A nanobody against a bacterial HEAT repeat protein

A phenylalanine lay at the heart of the site, on a helical face of a bacterial HEAT repeat protein. With a glutamate one turn before it and an arginine directly after it, this target offered the nanobody a hydrophobic surface bordered by charges of both signs. No binding measurements entered this work, and every structure and effect described was computed.

Target sequence: MPDVVAFHISRLKDKNPEVRIKSARELGLIGDPIALPALEELFRVETDPEVKRAAQEAGRAIYEKQKSKGQS

Starting nanobody: EVQLVESGGGLVQPGGSLTLSCAASGFTVSTYNMAWYRQAPGKKRELVAGIHLVIGTEYMDSVKGRFTISRDNAKNSVYLQMNSLRAEDTAVYYCAALGEGGGPIDYWGQGTLVTVSS

A model of the two together, with the target as the first chain:
């Protein structure tokens, strides 16, 4: 199957801010740390405060998921 | 020229508090993942606390609840509030600007000594 993480990473550059938000949230739910560099770049270049917040929420979710998986 | 200048280290009694400061020049702290590391004599340098663009803050287990990292973008500075200090916290503390993608540290400060002793 195509890589769902790569799909959402590509959608972080969508012209529609709602698509960027949704894809950031999906990356947070997936929890794969490979998405972190893309979320950081989104945060750096983004001007829409809601998209910036979504990038941060996704990054925090990925971090927390990694910590719990490393424990178990 | 990039510089990270730490200050605020010193001698403190167990249970005491210190605030370390890291003033950055040559780059903007709000665009970097920033961290404090420490190195005690004869030990490897270890991450103490980090403040990241998207994952937020992280702390080594032994300092959670006692140390707080913060960022002041207007002053282009990062801080480490250290409370309830213990003898094992004695070390040289270094400010660091982290590289992209978990790569090597881009910049280090010179270090500031913290000694916790009665």
């Amino acid at each position: 199957m195509p890589d769902v993480v790569a799909f959402h990473i590509s959608r972080l550059k969508d012209k529609n801010p709602e698509v960027r938000i949704k894809s950031a949230r999906e990356l947070g739910l997936i929890g794969d740390p490979i998405a972190l560099p893309a979320l950081e770049e989104l945060f750096r270049v983004e001007t829409d405060p809601e998209v910036k917040r979504a990038a941060q929420e996704a990054g925090r979710a990925i971090y927390e998921k990694q910590k719990s998986k490393g424990q178990s | 020229e990039v510089q990270l200048v730490e200050s605020g280290g010193g001698l403190v009694q167990p249970g005491g508090s210190l605030t370390l400061s890291c003033a950055a020049s040559g780059f903007t702290v709000s665009t970097y993942n920033m961290a404090w590391y420490r190195q005690a004599p004869g030990k490897k340098r270890e991450l103490v606390a980090g403040i990241h663009l998207v994952i937020g803050t992280e702390y080594m287990d032994s300092v959670k609840g006692r140390f707080t990292i913060s960022r002041d973008n207007a002053k282009n500075s990062v801080y480490l509030q250290m409370n309830s200090l213990r003898a094992e916290d004695t070390a040289v503390y270094y400010c660091a600007a982290l590289g992209e993608g978990g790569g090597p540290i881009d910049y280090w400060g010179q270090g500031t000594l913290v000694t916790v002793s009665s």

Residues were numbered sequentially along each chain, without an antibody numbering scheme. At the start, the nanobody's CDR2 loop laid Leu53, Val54 and Ile55 against the helices, the first two touching the target's Phe43. In CDR1, Thr31 and Asn33 formed hydrogen bonds to the target's Arg44 and Glu40, respectively. Each mutant was compared with its parent, the best design up to that point.

The first mutation, I55L, replaced a nanobody isoleucine that rested on the target's Leu36, Gly59 and Tyr63. Predicted affinity fell sharply, and the mutant could not be placed reliably on the target. Since the two side chains are isomers, the position of the branch probably mattered.

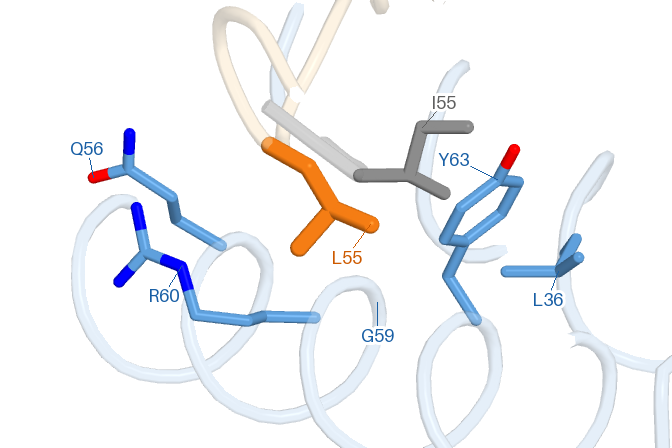
I55L, with the old side chain gray, the new one orange, and target residues including Leu36, Gly59 and Tyr63 blue. The close-ups each come from a single predicted structure, whose polar contacts are dashed; only those that persist from model to model count as bonds in the text.

T31D, N33K and V54H changed the nanobody's CDR1 partners of target Arg44 and Glu40, along with a valine nestled among target Glu40, Phe43, Ala55, Gln56 and Gly59. The combination was predicted to impair binding severely, and no dependable complex emerged. Histidine may have been too large and polar for the valine's niche, though its effect was not isolated.

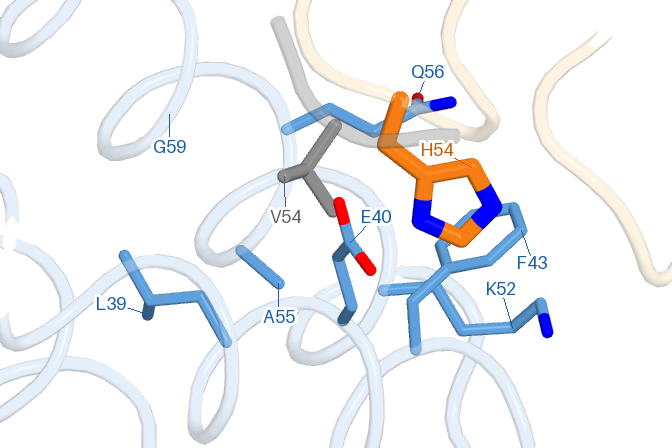
V54H laid onto the parent's pose, near target Glu40, Phe43, Ala55 and Gln56.

In N33Y, L53W and E58L, the nanobody's asparagine had bonded to target Glu40, its leucine had lain against target Phe43 and Arg44, and its glutamate had grazed target Tyr63. A large decrease in predicted affinity followed. The binding geometry became uncertain, perhaps because two bulky rings crowded the interface.

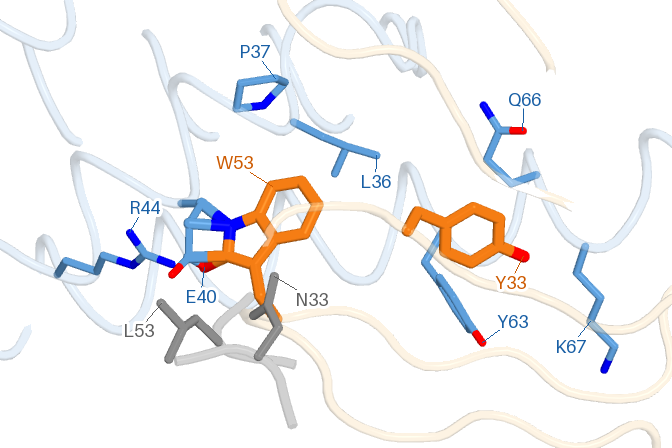
L53W and N33Y, with target residues including Glu40, Arg44 and Tyr63.

Another mutant combined V54L, at the valine beside target Phe43, with E58Y near target Tyr63 and P104T at a CDR3 position without lasting contact. Its predicted affinity fell far below the parent's, and its placement was unresolved. Even one extra carbon at nanobody position 54 may have been too much, although losing the proline could also have loosened CDR3.

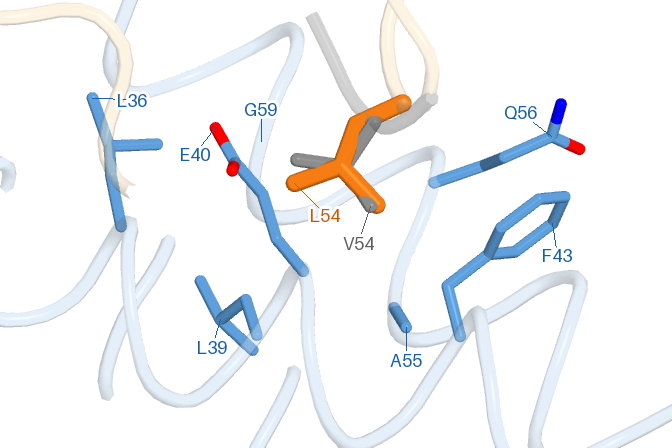
V54L among target Leu39, Glu40, Phe43, Ala55 and Gly59.

N33K, L53M and T57F altered the nanobody's partner for target Glu40, its leucine on target Phe43 and Arg44, and a threonine that brushed target Tyr63. Predicted affinity decreased greatly. No trustworthy structure was available to show why, but any attraction between the new lysine and the target's glutamate was evidently insufficient.

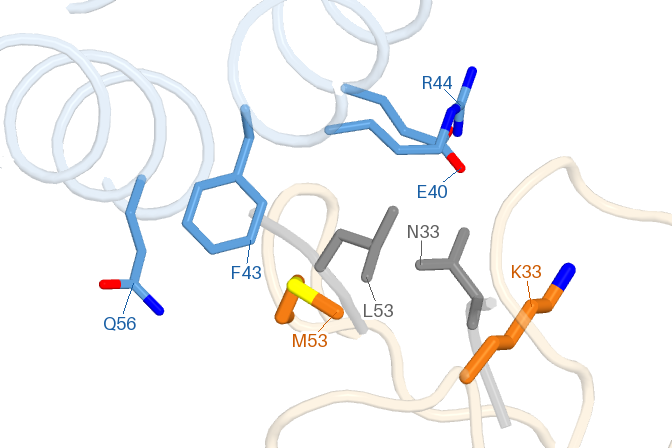
L53M and N33K beside target Glu40, Phe43, Arg44 and Gln56.

With N33H, L53Q and I55L, the nanobody changed residues facing the target's Glu40, Phe43 and Tyr63, respectively. These mutations were predicted to impair binding heavily and left no credible arrangement of the two proteins. I55L had done similar harm alone, so little could be inferred about the other two. The starting design remained the parent.

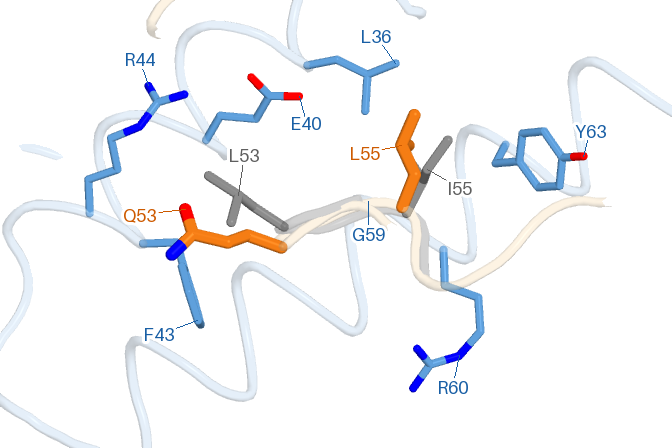
I55L and L53Q laid onto the parent's pose, near target Leu36, Phe43, Arg44 and Tyr63.

G101V added a side chain to a CDR3 glycine that only skimmed the target's Pro37. Predicted affinity rose, and the mutant became the parent. The valine settled against target Leu36 and Glu40 and made a backbone hydrogen bond to the latter, while nanobody Gly99 gained one to target Arg44. Valine probably both covered unused surface and stiffened the loop.

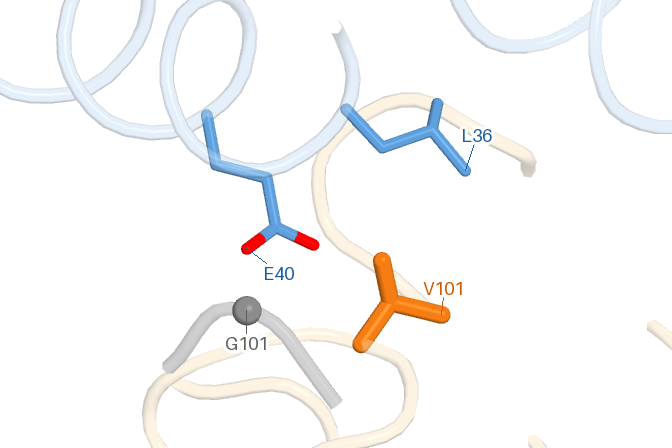
G101V beside target Leu36 and Glu40, with the earlier nanobody laid onto the new pose.

V54A shortened the CDR2 valine, which in this parent touched target Leu39, Glu40, Phe43, Ala55, Gln56 and Gly59 and shared a main-chain hydrogen bond with target Arg60. The result was a steep fall in predicted affinity, with no reliable complex. Alanine has the same backbone bonding groups, so the likely cause was the loss of the methyl groups that filled the niche.

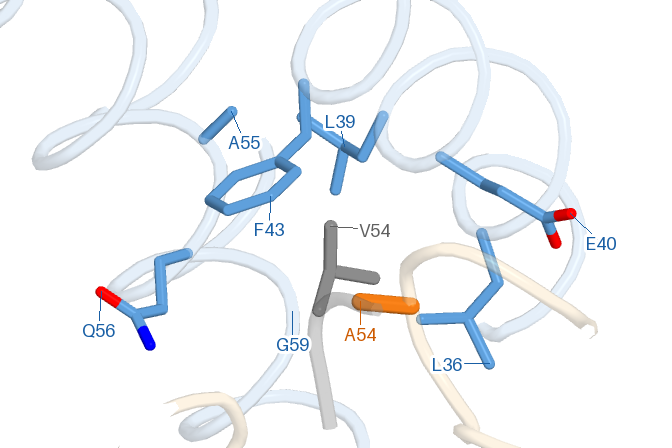
V54A among target Leu39, Glu40, Phe43, Ala55, Gln56 and Gly59.

N33P, I55Q and G56Y replaced the nanobody's asparagine at target Glu40, its isoleucine between target Leu36 and Tyr63, and a glycine at the edge of target Arg60. Predicted affinity decreased drastically, and the contacts could not be established. Each mutation was a plausible cause, since proline removed a hydrogen-bonding group, glutamine made a hydrophobic contact polar, and tyrosine added bulk to the loop.

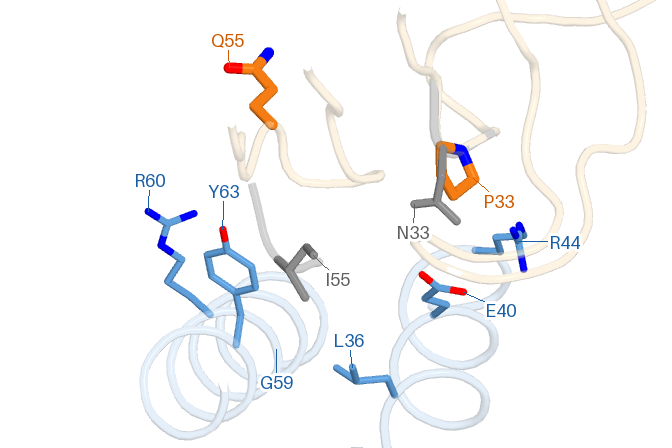
I55Q and N33P laid onto the parent's pose, near target Leu36, Glu40, Arg60 and Tyr63.

T57D, L98A and G99Q came together. Nanobody Thr57 and Gly99 had made backbone hydrogen bonds to target Arg60 and Arg44, respectively, whereas the leucine had no persistent partner. Predicted affinity increased, and all three mutations were carried forward. The new residues made the same contacts as the old, leaving the gain unexplained. An aspartate near the target's positive Arg60 may have helped, but no mutation could be credited individually.

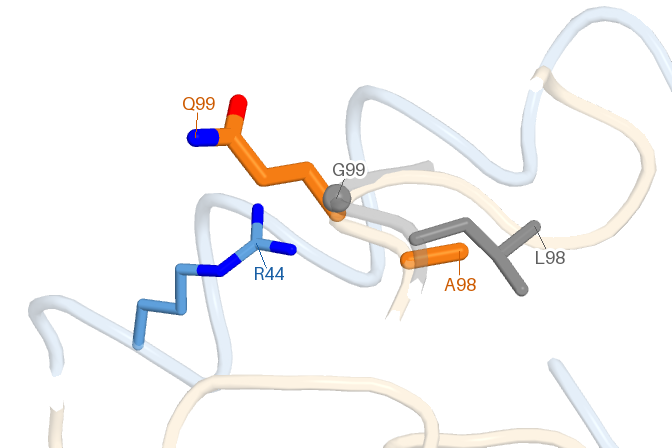
G99Q and L98A, with target Arg44.

E100R reversed the charge of a CDR3 residue that leaned on the target's Pro37. Predicted affinity was essentially unchanged, and the parent was kept. The arginine made only glancing contact with target Pro37 and Glu40, suggesting that this position contributed little with either charge.

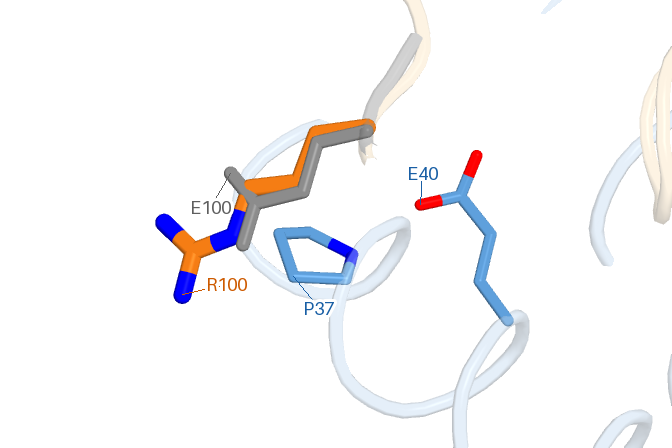
E100R near target Pro37 and Glu40.

V101L lengthened the CDR3 valine lying against target Leu36 and Glu40. This single mutation was predicted to impair binding greatly. Leucine kept the backbone hydrogen bond to target Glu40 but lost the packing, and nanobody Leu53, Val54 and Ile55 lost their packing with target Arg44, Ala55 and Gly59, respectively. A poor fit in CDR3 appeared to have unsettled CDR2 as well.

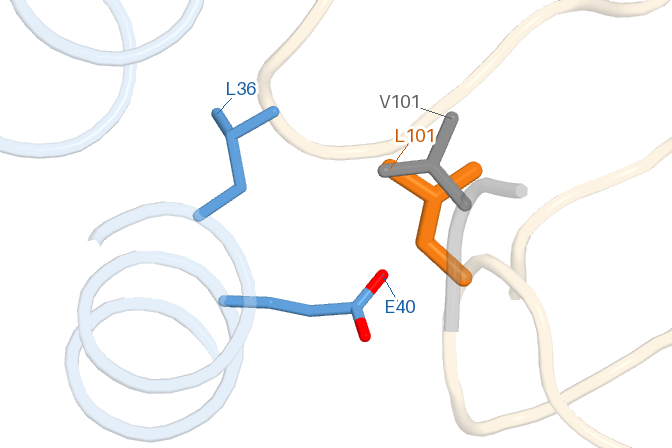
V101L beside target Leu36 and Glu40.

V54A, I55D and D57G changed the nanobody's valine at target Phe43, its isoleucine at target Leu36 and Tyr63, and its aspartate bonded to target Arg60. Predicted affinity fell a long way, and no well-defined complex remained. V54A had already been damaging alone, and a carboxylate against hydrophobic surface probably added to the cost.

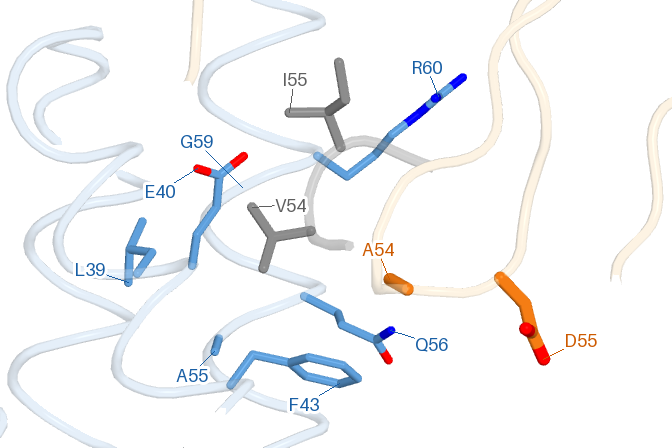
V54A and I55D laid onto the parent's pose, near target Phe43, Gly59 and Arg60.

Q99Y, E100R and G103S all lay in CDR3, where the glutamine had a backbone hydrogen bond to target Arg44, the glutamate touched target Pro37, and the glycine had no stable contact. The set was predicted to improve binding and gave the new parent. Nanobody Tyr99 kept the hydrogen bond and also lay against target Arg44, while the new arginine only brushed target Glu40 and Arg44 and the serine stayed free. Nanobody Val101 gained contact with target Pro37, although Val54 drew away from target Leu39 and Ala55. Aromatic rings pair well with arginine, and E100R alone had been neutral, so the tyrosine was a plausible but unproven source of the gain.

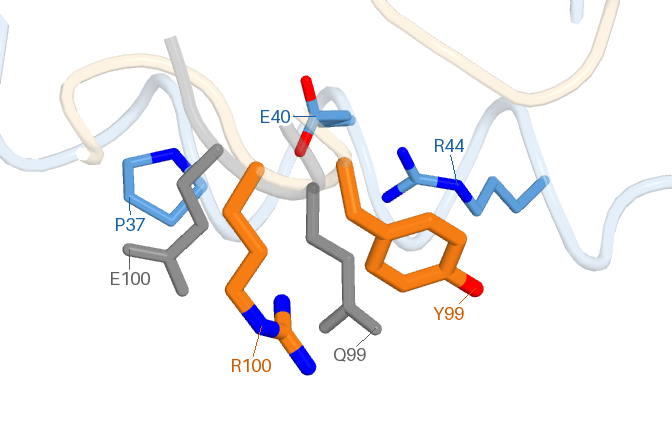
E100R and Q99Y near target Pro37, Glu40 and Arg44.

I55V, D57T and V101L replaced the nanobody's isoleucine on target Leu36 and Tyr63, its aspartate at target Arg60, and its valine on target Leu36, Pro37 and Glu40. There was a large decrease in predicted affinity. The new valine touched target Gly59 and Tyr63 but not Leu36, and both CDR2 positions lost their hydrogen bonds to target Arg60. The new leucine retained only its backbone bond, and nanobody Leu53 lost a contact with target Glu40. The damage was probably shared between the two loops.

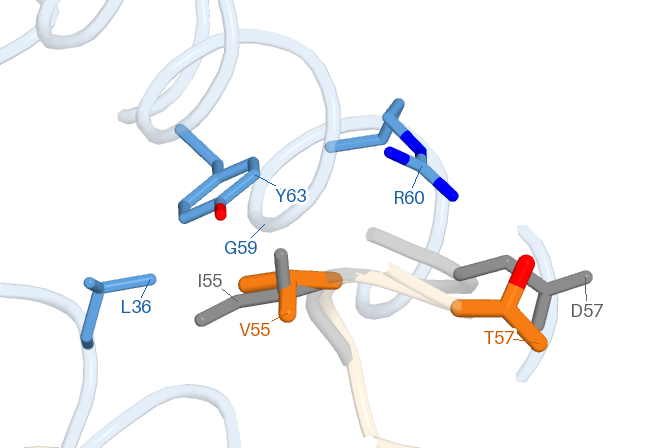
I55V and D57T beside target Leu36, Gly59, Arg60 and Tyr63.

D57P, Y99D and V101L altered the nanobody residues meeting target Arg60, Arg44 and the patch around Leu36, respectively. Predicted affinity fell steeply, and the mutant's position on the target was uncertain. Beyond the effect of V101L seen earlier, proline may have distorted CDR2, and aspartate offered no ring to lay against the target's Arg44.

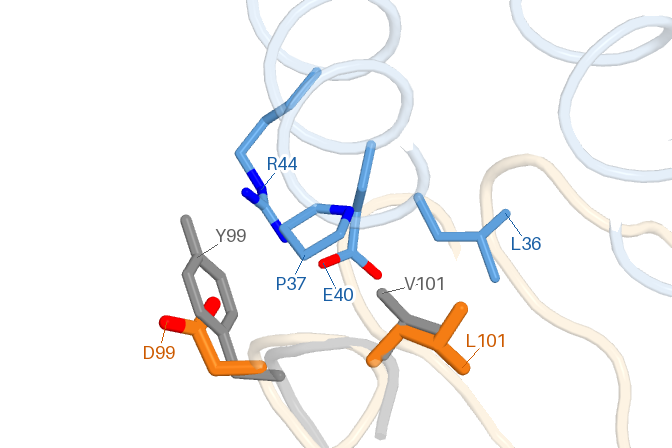
V101L and Y99D near target Leu36, Pro37, Glu40 and Arg44.

V101L was also made alone in this parent, where the valine touched target Leu36, Pro37 and Glu40. Predicted affinity decreased, though less severely than with the same mutation in the earlier parent. The backbone bond to target Glu40 again survived without the packing, and nanobody Leu53 lost its contact with that glutamate. The patch seemed to suit the shorter, beta-branched side chain in both backgrounds.

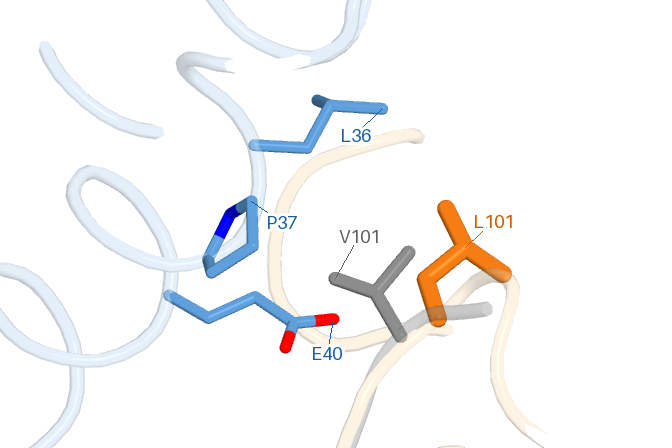
V101L beside target Leu36, Pro37 and Glu40.

The best design overall was therefore the parent produced by Q99Y, E100R and G103S. It differed from the start by T57D, L98A, G99Y, E100R, G101V and G103S. Its predicted affinity was far higher, and its interface was modelled with confidence.

Final nanobody: EVQLVESGGGLVQPGGSLTLSCAASGFTVSTYNMAWYRQAPGKKRELVAGIHLVIGDEYMDSVKGRFTISRDNAKNSVYLQMNSLRAEDTAVYYCAAAYRVGSPIDYWGQGTLVTVSS

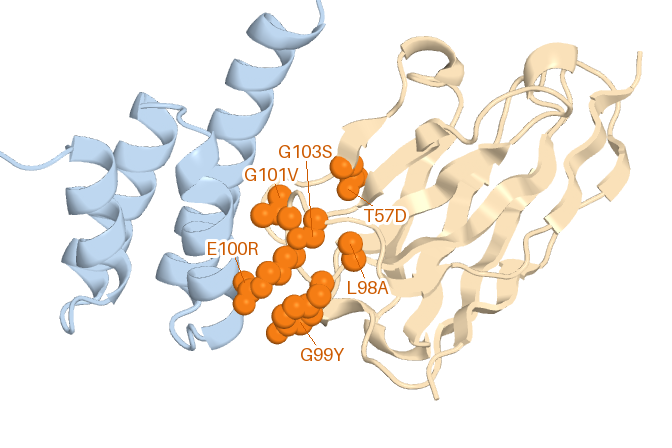
The final complex, with the target pale blue, the nanobody pale orange, and side chains that differ from the start as orange spheres.

Against this target, the predictions favored a closely fitted set of aliphatic side chains: binder Leu53 and Val54 at the target's Phe43, binder Ile55 between the target's Leu36 and Tyr63, and binder Val101 on the target's Leu36, Pro37 and Glu40. Single mutations supported the choices at positions 54, 55 and 101, whereas position 53 was changed only in combinations. Around this core, the favored design had hydrogen bonds from binder Thr31 and Tyr99 to target Arg44, Asn33 to target Glu40, Asp57 to target Arg60, and Glu58 to target Tyr63. An aromatic ring at binder position 99 and an acid at 57 each accompanied a predicted gain, while position 100 accepted either charge.

The predictions argued against shrinking binder Val54, against leucine at 55 or 101 and, less directly, against bulky or polar replacements at 53 to 55 or the loss of Asn33. They favored keeping the CDR2 core intact and adding contact from CDR3, with side chains matched to the surface in shape as well as hydrophobicity.